The target is a bacterial DUF4160 domain-containing protein.

Target sequence: MPTVFRHLGFRFFFYANEGTPREPVHIHVDSAEGEAKFWMQPVIHVAYNDGYSARTLRQLHEIVEANRNRIERAWYDFFGN

Starting nanobody, numbered sequentially along the chain: QVQLQESGGGLVQAGGSLRLSCAASGHTSSILYMGWFRQAPGKEREFVGAINWSSGSTSYADSVKDRFTISRDNAKNTVYLEMNNLKPEDTAVYYCAAPTLEDYPPGPANPFGYWGQGTQVTVSS

Backbone model:
């Protein structure tokens, strides 16, 4: 599971098998509080949330927004497309 | 819960301009983006553009970039789609959509939680 980056106790990562078959670009976020997934296209939006409060989820959304280019580059570098 | 209502559609000649509106009501504090999609007859619904509800940052599909502009009126919870230099290929039903923190579909088949009813835009050649 490649970690793309860590920020404020959150880990932003991919599962190795989720780019095959071709899922839309996404990022997972886990921490002691919970786990969430964001679709990156066409705009960054929640795929699911397990355990995060609405406030934390909005914070995570802002972090993913700020790192969109890094996440998308890492996705295509890792999954080859 | 969020409710969305589009308006401003109609018939316009190629090269012309049109402004669409999307008004949001209900629990609008949960909105992440207000987005525009369109669907021509016999085609899949496609992304047109979106505005981040809090920051105001915009993004656009390549096909409409530099011709369409999205803006918002924070006081009215309303987003506008200004369409310039319209082409017959822009003919479609235009929908607004609002992904939220609270109501989201499980998976990519329906990426947004709330949709309007749509407004027809017809561009004559």

All structures and binding effects described here were computed, not measured.

## Design 1

The CDR3 mutations P99N and A109P were predicted to strengthen binding, and both entered the running best. A109 had made no lasting contact, whereas P109 lay against target P24 and W39, plausibly because proline stacks well with other rings. N99 only grazed target V43 and H45, loosening the contact P99 had with H45. Binder Y33 gained a hydrogen bond to target H61, while binder S29 and P111 lost backbone bonds. Neither mutation could be credited alone.

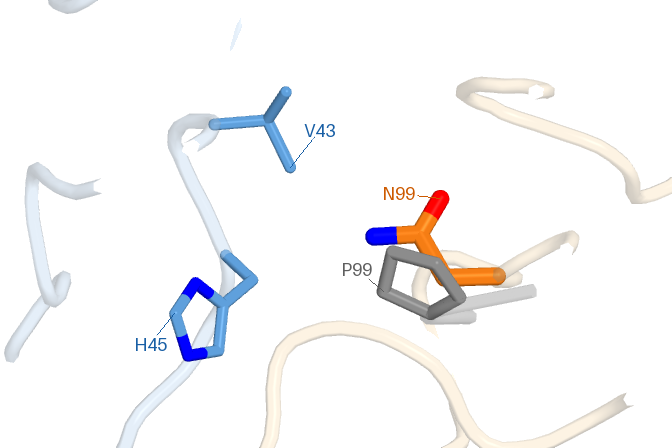
P99N near target V43 and H45, with the old side chain gray, the new one orange and target residues blue. In every panel, a dashed line is a polar contact in that particular model; the description keeps to bonds found in a majority of the models.

## Design 2

With P109Y and P111H in CDR3, predicted affinity decreased sharply, and the pair was dropped. The prolines had rested against target P24 and W39, and P42 and H45, respectively. The variant could not be placed reliably on the target; larger, more flexible residues may have disturbed the loop's fit.

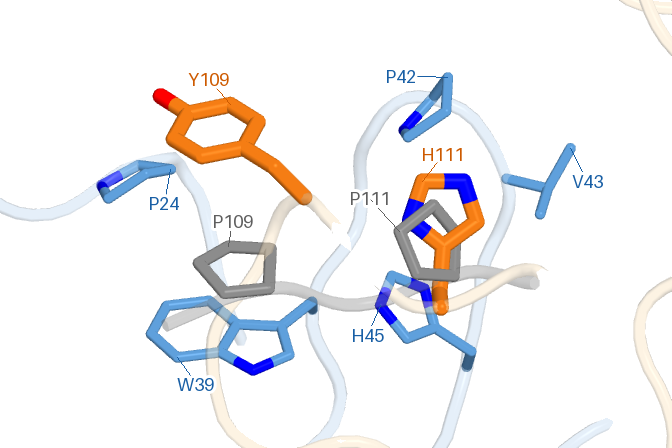
P109Y and P111H beside target P24, W39, P42 and H45.

## Design 3

Y33L in CDR1 and P108R in CDR3 were inferior by the score and were discarded. Y33 had contacted target V43 and H61 and hydrogen-bonded to H61 and E65, bonds a leucine side chain cannot form. P108 had only brushed target W39. No dependable binding mode emerged.

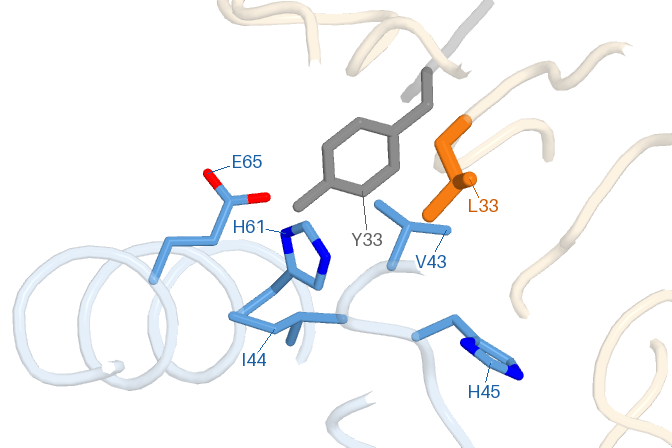
Y33L among target V43, H61 and E65.

## Design 4

Y33T with the CDR3 mutation L101F was predicted to weaken binding, leaving the running best unchanged. The variant's placement was uncertain. Threonine was probably too short to reach tyrosine's partners, and phenylalanine may have fitted poorly where L101 met target helix residues L57 and R58.

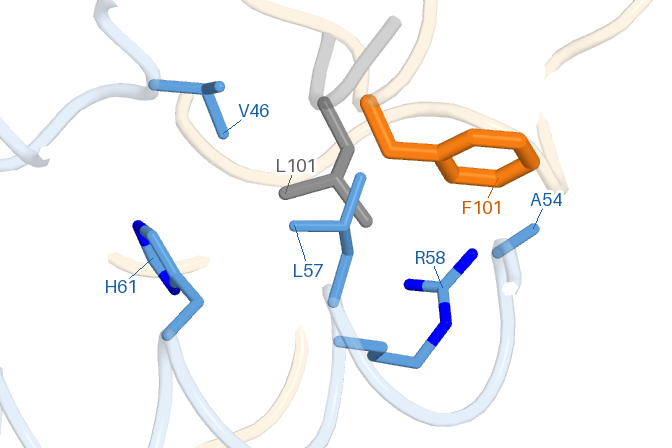
L101F near target A54, L57 and R58.

## Design 5

L32E alone, in CDR1, decreased predicted affinity and was not kept. Leucine had leaned against target H61, and the glutamate variant found no convincing pose. A charge that is costly to strip of water may not suit this contact.

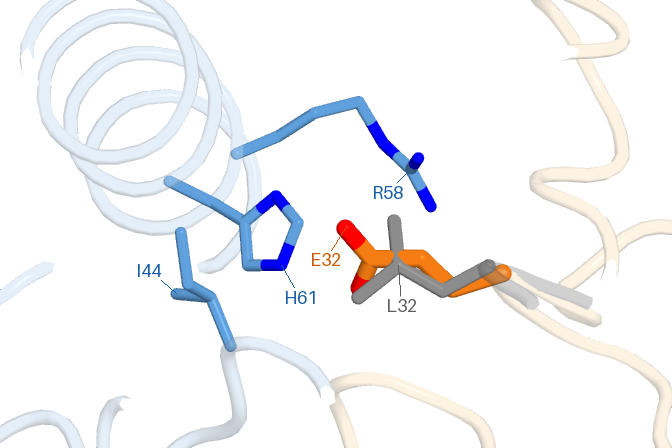
L32E near target R58 and H61.

## Design 6

Y33F was inferior by the score and was set aside. It removed only the hydroxyl that had bonded to target H61 and E65, yet the complex became uncertain. This suggested that the ring alone was insufficient.

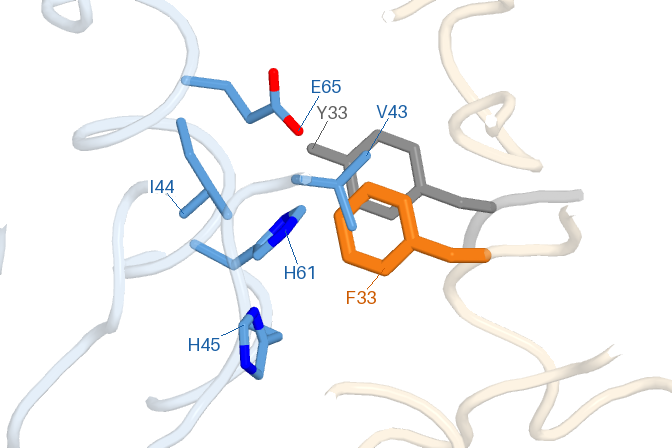
Y33F beside target V43, H61 and E65.

## Design 7

Predicted affinity increased greatly with D103Y and P105S in CDR3, and both joined the running best. P105 had merely skimmed target A47. S105 formed a backbone hydrogen bond to target W39 and backbone-to-backbone bonds with strand residues V46 and A47. Serine has the backbone NH that proline lacks, which probably helped this pairing.

Y103 lightly touched target V46, where aspartate had no stable contact. Binder Y104 and S29 gained bonds to target N49 and R58, respectively, although binder Y33 lost its bond to H61. The two mutations' contributions were not separated.

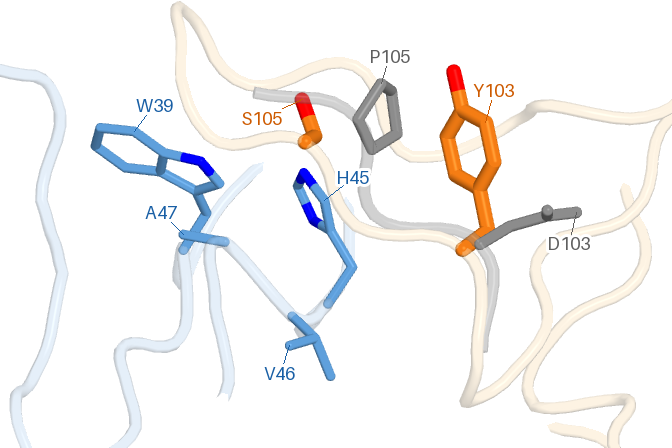
D103Y and P105S by target W39, V46 and A47.

## Design 8

Y33K with N99V was predicted to weaken binding severely and was rejected. No reliable pose was found. Lysine might have paired with target E65, but lacked the ring that had covered V43 and H61. N99 had hardly met target H45, so valine's role was unclear.

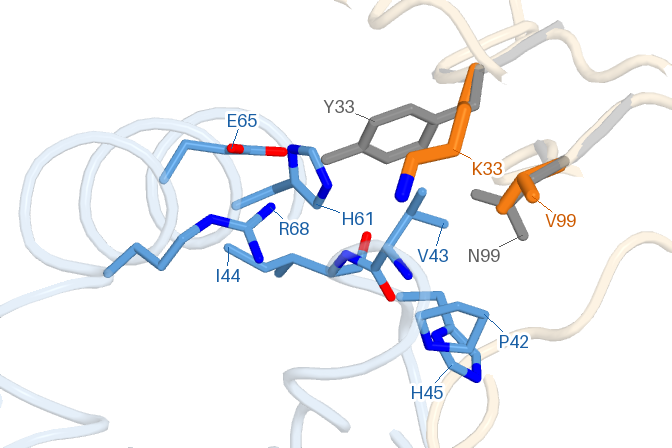
Y33K and N99V, overlaid on the earlier design's pose, near target V43, H45, H61 and E65.

## Design 9

Combining Y33F with Y104N in CDR3 was far inferior by the score, and neither was retained. F33 still met target V43 and H61 but lost the bond to E65. Y104 had lain across target V46 and N49, hydrogen-bonding to the latter; the shorter asparagine only skimmed V46 through N49. Both losses probably mattered.

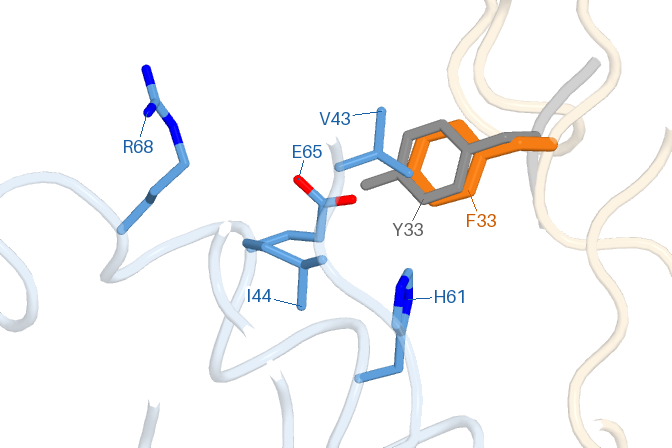
Y33F near target V43, H61 and E65.

## Design 10

A50L in CDR2 and S105L lowered predicted affinity steeply and were dropped. L50 brushed target V43, which alanine had not steadily reached. L105 lost all of serine's bonds to target W39, V46 and A47, while binder Y104 and N110 lost theirs to N49 and H45. Since leucine also has a backbone NH, its bulk may have displaced the loop.

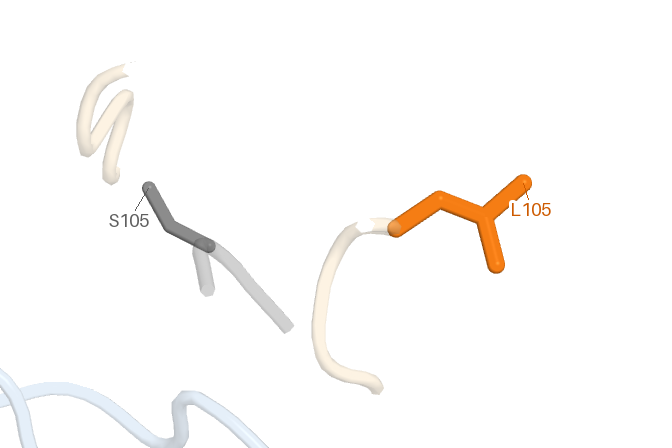
S105L with the old binder overlaid on the new pose and no target residue close enough to draw.

## Design 11

S54R in CDR2 was predicted to weaken binding and was not adopted. Serine had no persistent contact. Arginine formed a salt bridge with target E62 but also pressed against target R58, where repulsion between like charges may have outweighed that gain.

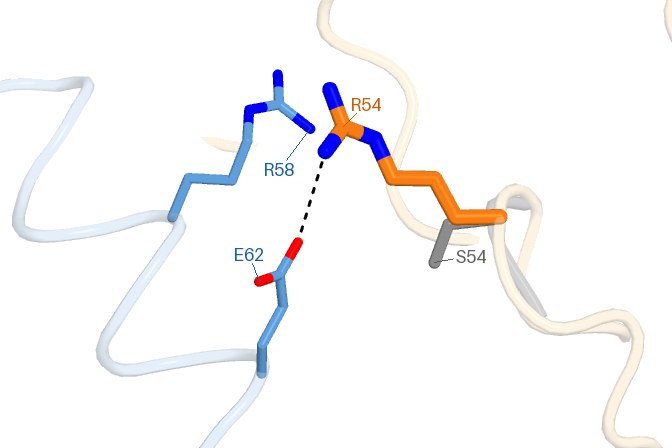
R54, introduced by S54R, near target R58 and E62.

## Design 12

L32N with the CDR3 mutation N110L was much inferior by the score, so the running best stood. L32 had contacted target H61, and N110 had a backbone bond to target H45. The variant lacked a trustworthy pose. Leucine could in principle preserve a backbone bond, so any harm at 110 may have come through loop shape.

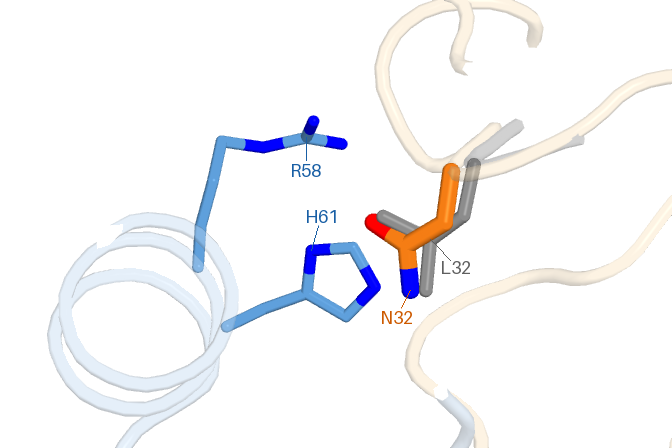
L32N beside target R58 and H61.

## Design 13

A50V increased predicted affinity and was carried into the running best. Valine reached target V43, where alanine had made no steady contact, and binder Y33 gained a hydrogen bond to the backbone of target I44. Two extra methyl groups apparently filled a small hydrophobic gap. The leucine tried earlier could not be compared directly, because it came with S105L.

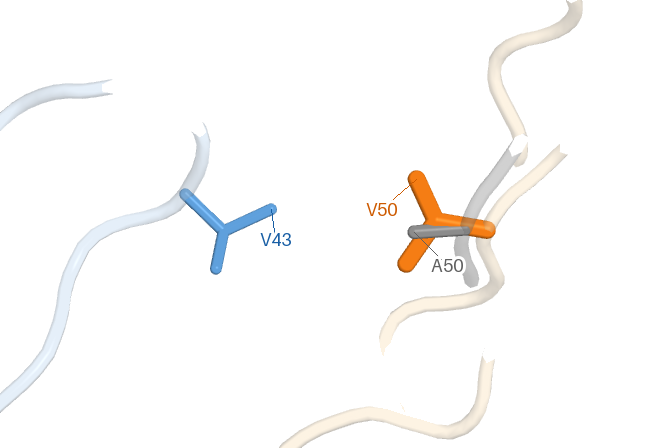
A50V next to target V43.

## Design 14

L32F was predicted to weaken binding and was discarded. Phenylalanine kept leucine's contact with target H61 and added R58, but binder Y33 lost its bond to target I44. The larger ring may have nudged its neighbor out of position.

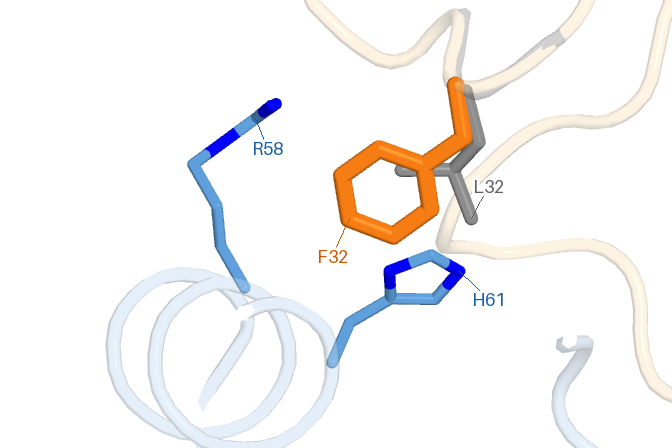
L32F by target R58 and H61.

## Design 15

Pairing L32F with P109Y caused a large decrease in predicted affinity, and neither was kept. The variant had no well-defined placement. Because L32F alone had cost less and retained a pose, losing proline's fit against target P24 and W39 probably added to the damage.

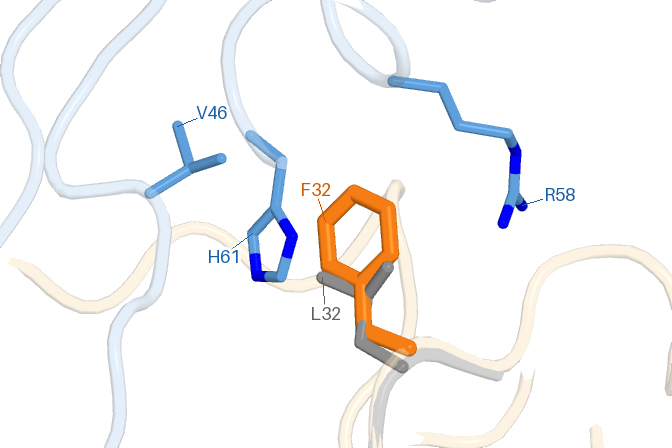
L32F near target V46, R58 and H61.

## Design 16

L101K and N110F were far inferior by the score and were abandoned. The complex could not be modelled with confidence. Lysine put a positive charge where leucine had nestled against target A54, L57 and R58, a likely mismatch. Phenylalanine may also have disrupted binder N110's backbone bond to target H45.

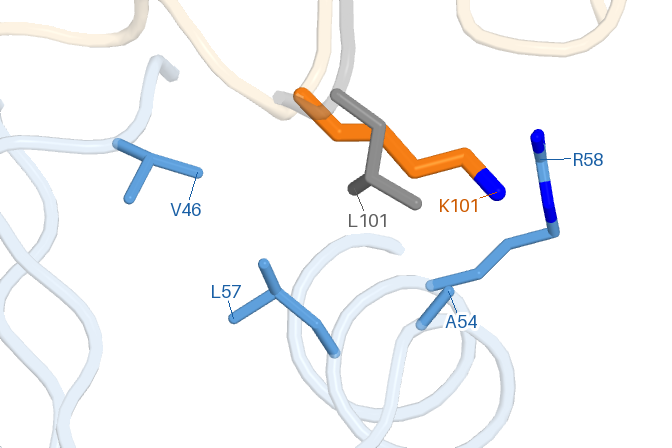
L101K, overlaid on the earlier design's pose, near target A54, L57 and R58.

## Design 17

Y33H with G107A in CDR3 was predicted to weaken binding greatly, and both were dropped. The shorter histidine kept target V43 and the bond to E65 but lost I44 and H61. A107 settled against target P24 and W39, where glycine had only grazed W39. Binder Y103 replaced Y104 at target V46 and N49, suggesting that the loop had shifted.

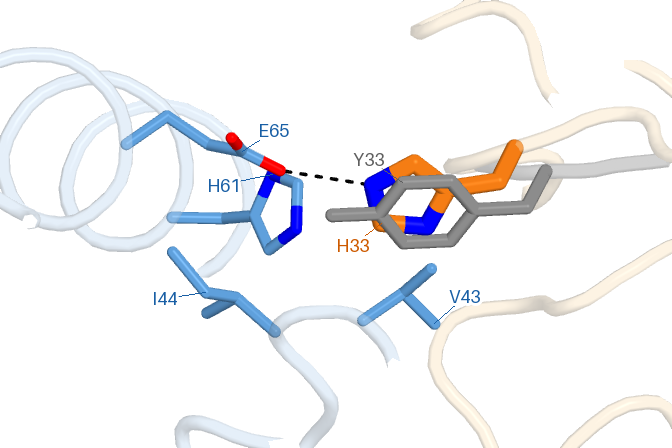
Y33H among target V43, I44, H61 and E65.

## Design 18

Predicted affinity fell heavily with L32D and Y104I, which were not retained. D32 stayed against target H61 and added a hydrogen bond to it. I104 kept target V46 but lost tyrosine's contact and bond with N49, and binder Y33 lost its bond to target I44. The new bond apparently could not compensate.

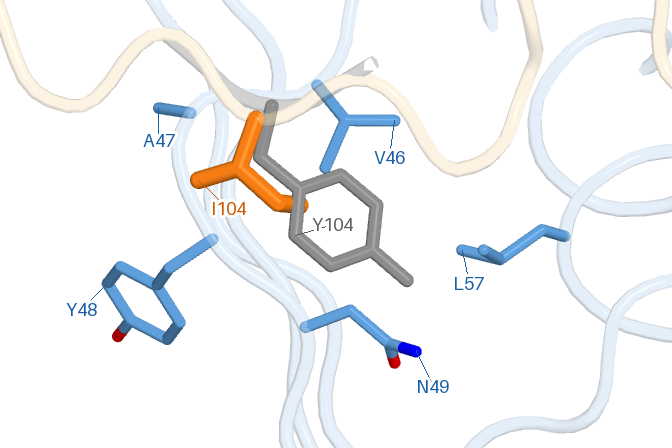
Y104I near target V46 and N49.

## Design 19

S30F in CDR1 with Y103L was much inferior by the score and was rejected. Serine had brushed target R58; phenylalanine instead met A54, which binder L101 no longer contacted. L103, like tyrosine, only skimmed target V46. These modest changes did not explain so large a loss.

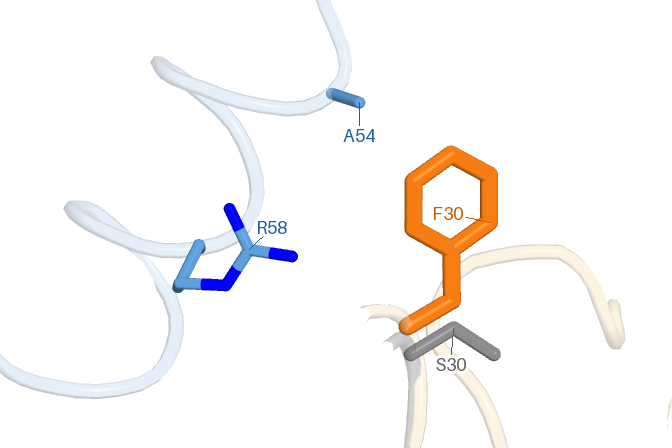
S30F near target A54 and R58.

## What the target wants

Design 13 was the best overall, carrying A50V, P99N, D103Y, P105S and A109P. Its predicted affinity was far above the starting nanobody's, and its interface was modelled confidently.

Final sequence: QVQLQESGGGLVQAGGSLRLSCAASGHTSSILYMGWFRQAPGKEREFVGVINWSSGSTSYADSVKDRFTISRDNAKNTVYLEMNNLKPEDTAVYYCAANTLEYYSPGPPNPFGYWGQGTQVTVSS

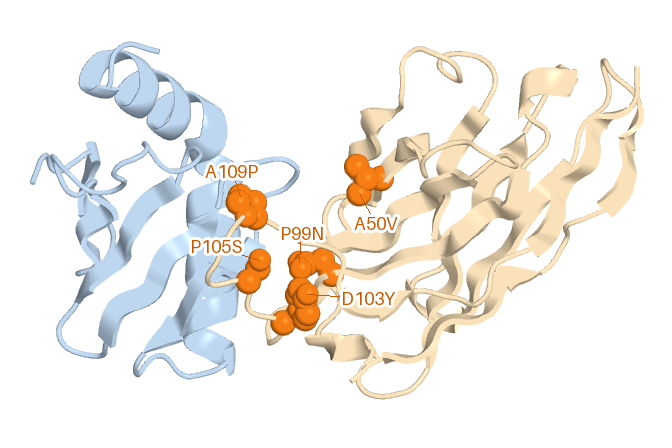
The final complex, with the target pale blue, the binder pale orange and side chains that differ from the start as orange spheres.

The predictions favored tyrosine at binder position 33, with its ring against target V43 and H61 and hydrogen bonds to I44, H61 and E65. Around it, they favored valine at 50 for target V43, and leucines at 32 and 101 for the helical surface from target A54 to H61. In CDR3, they favored tyrosine at 104 for target V46 and N49, a small serine at 105 bonding through its backbone to W39 and V46, and prolines at 109 and 111 against P24, W39, P42 and H45, with binder N110 between them. Most of these CDR3 preferences rested on paired mutations.

The predictions disfavored removing Y33's hydroxyl, putting charge or an aromatic ring at binder position 32, and placing positive charge beside target R58. Designs with bulky replacements at 105 or 109–111 also scored poorly, and an added contact did not by itself ensure stronger predicted binding.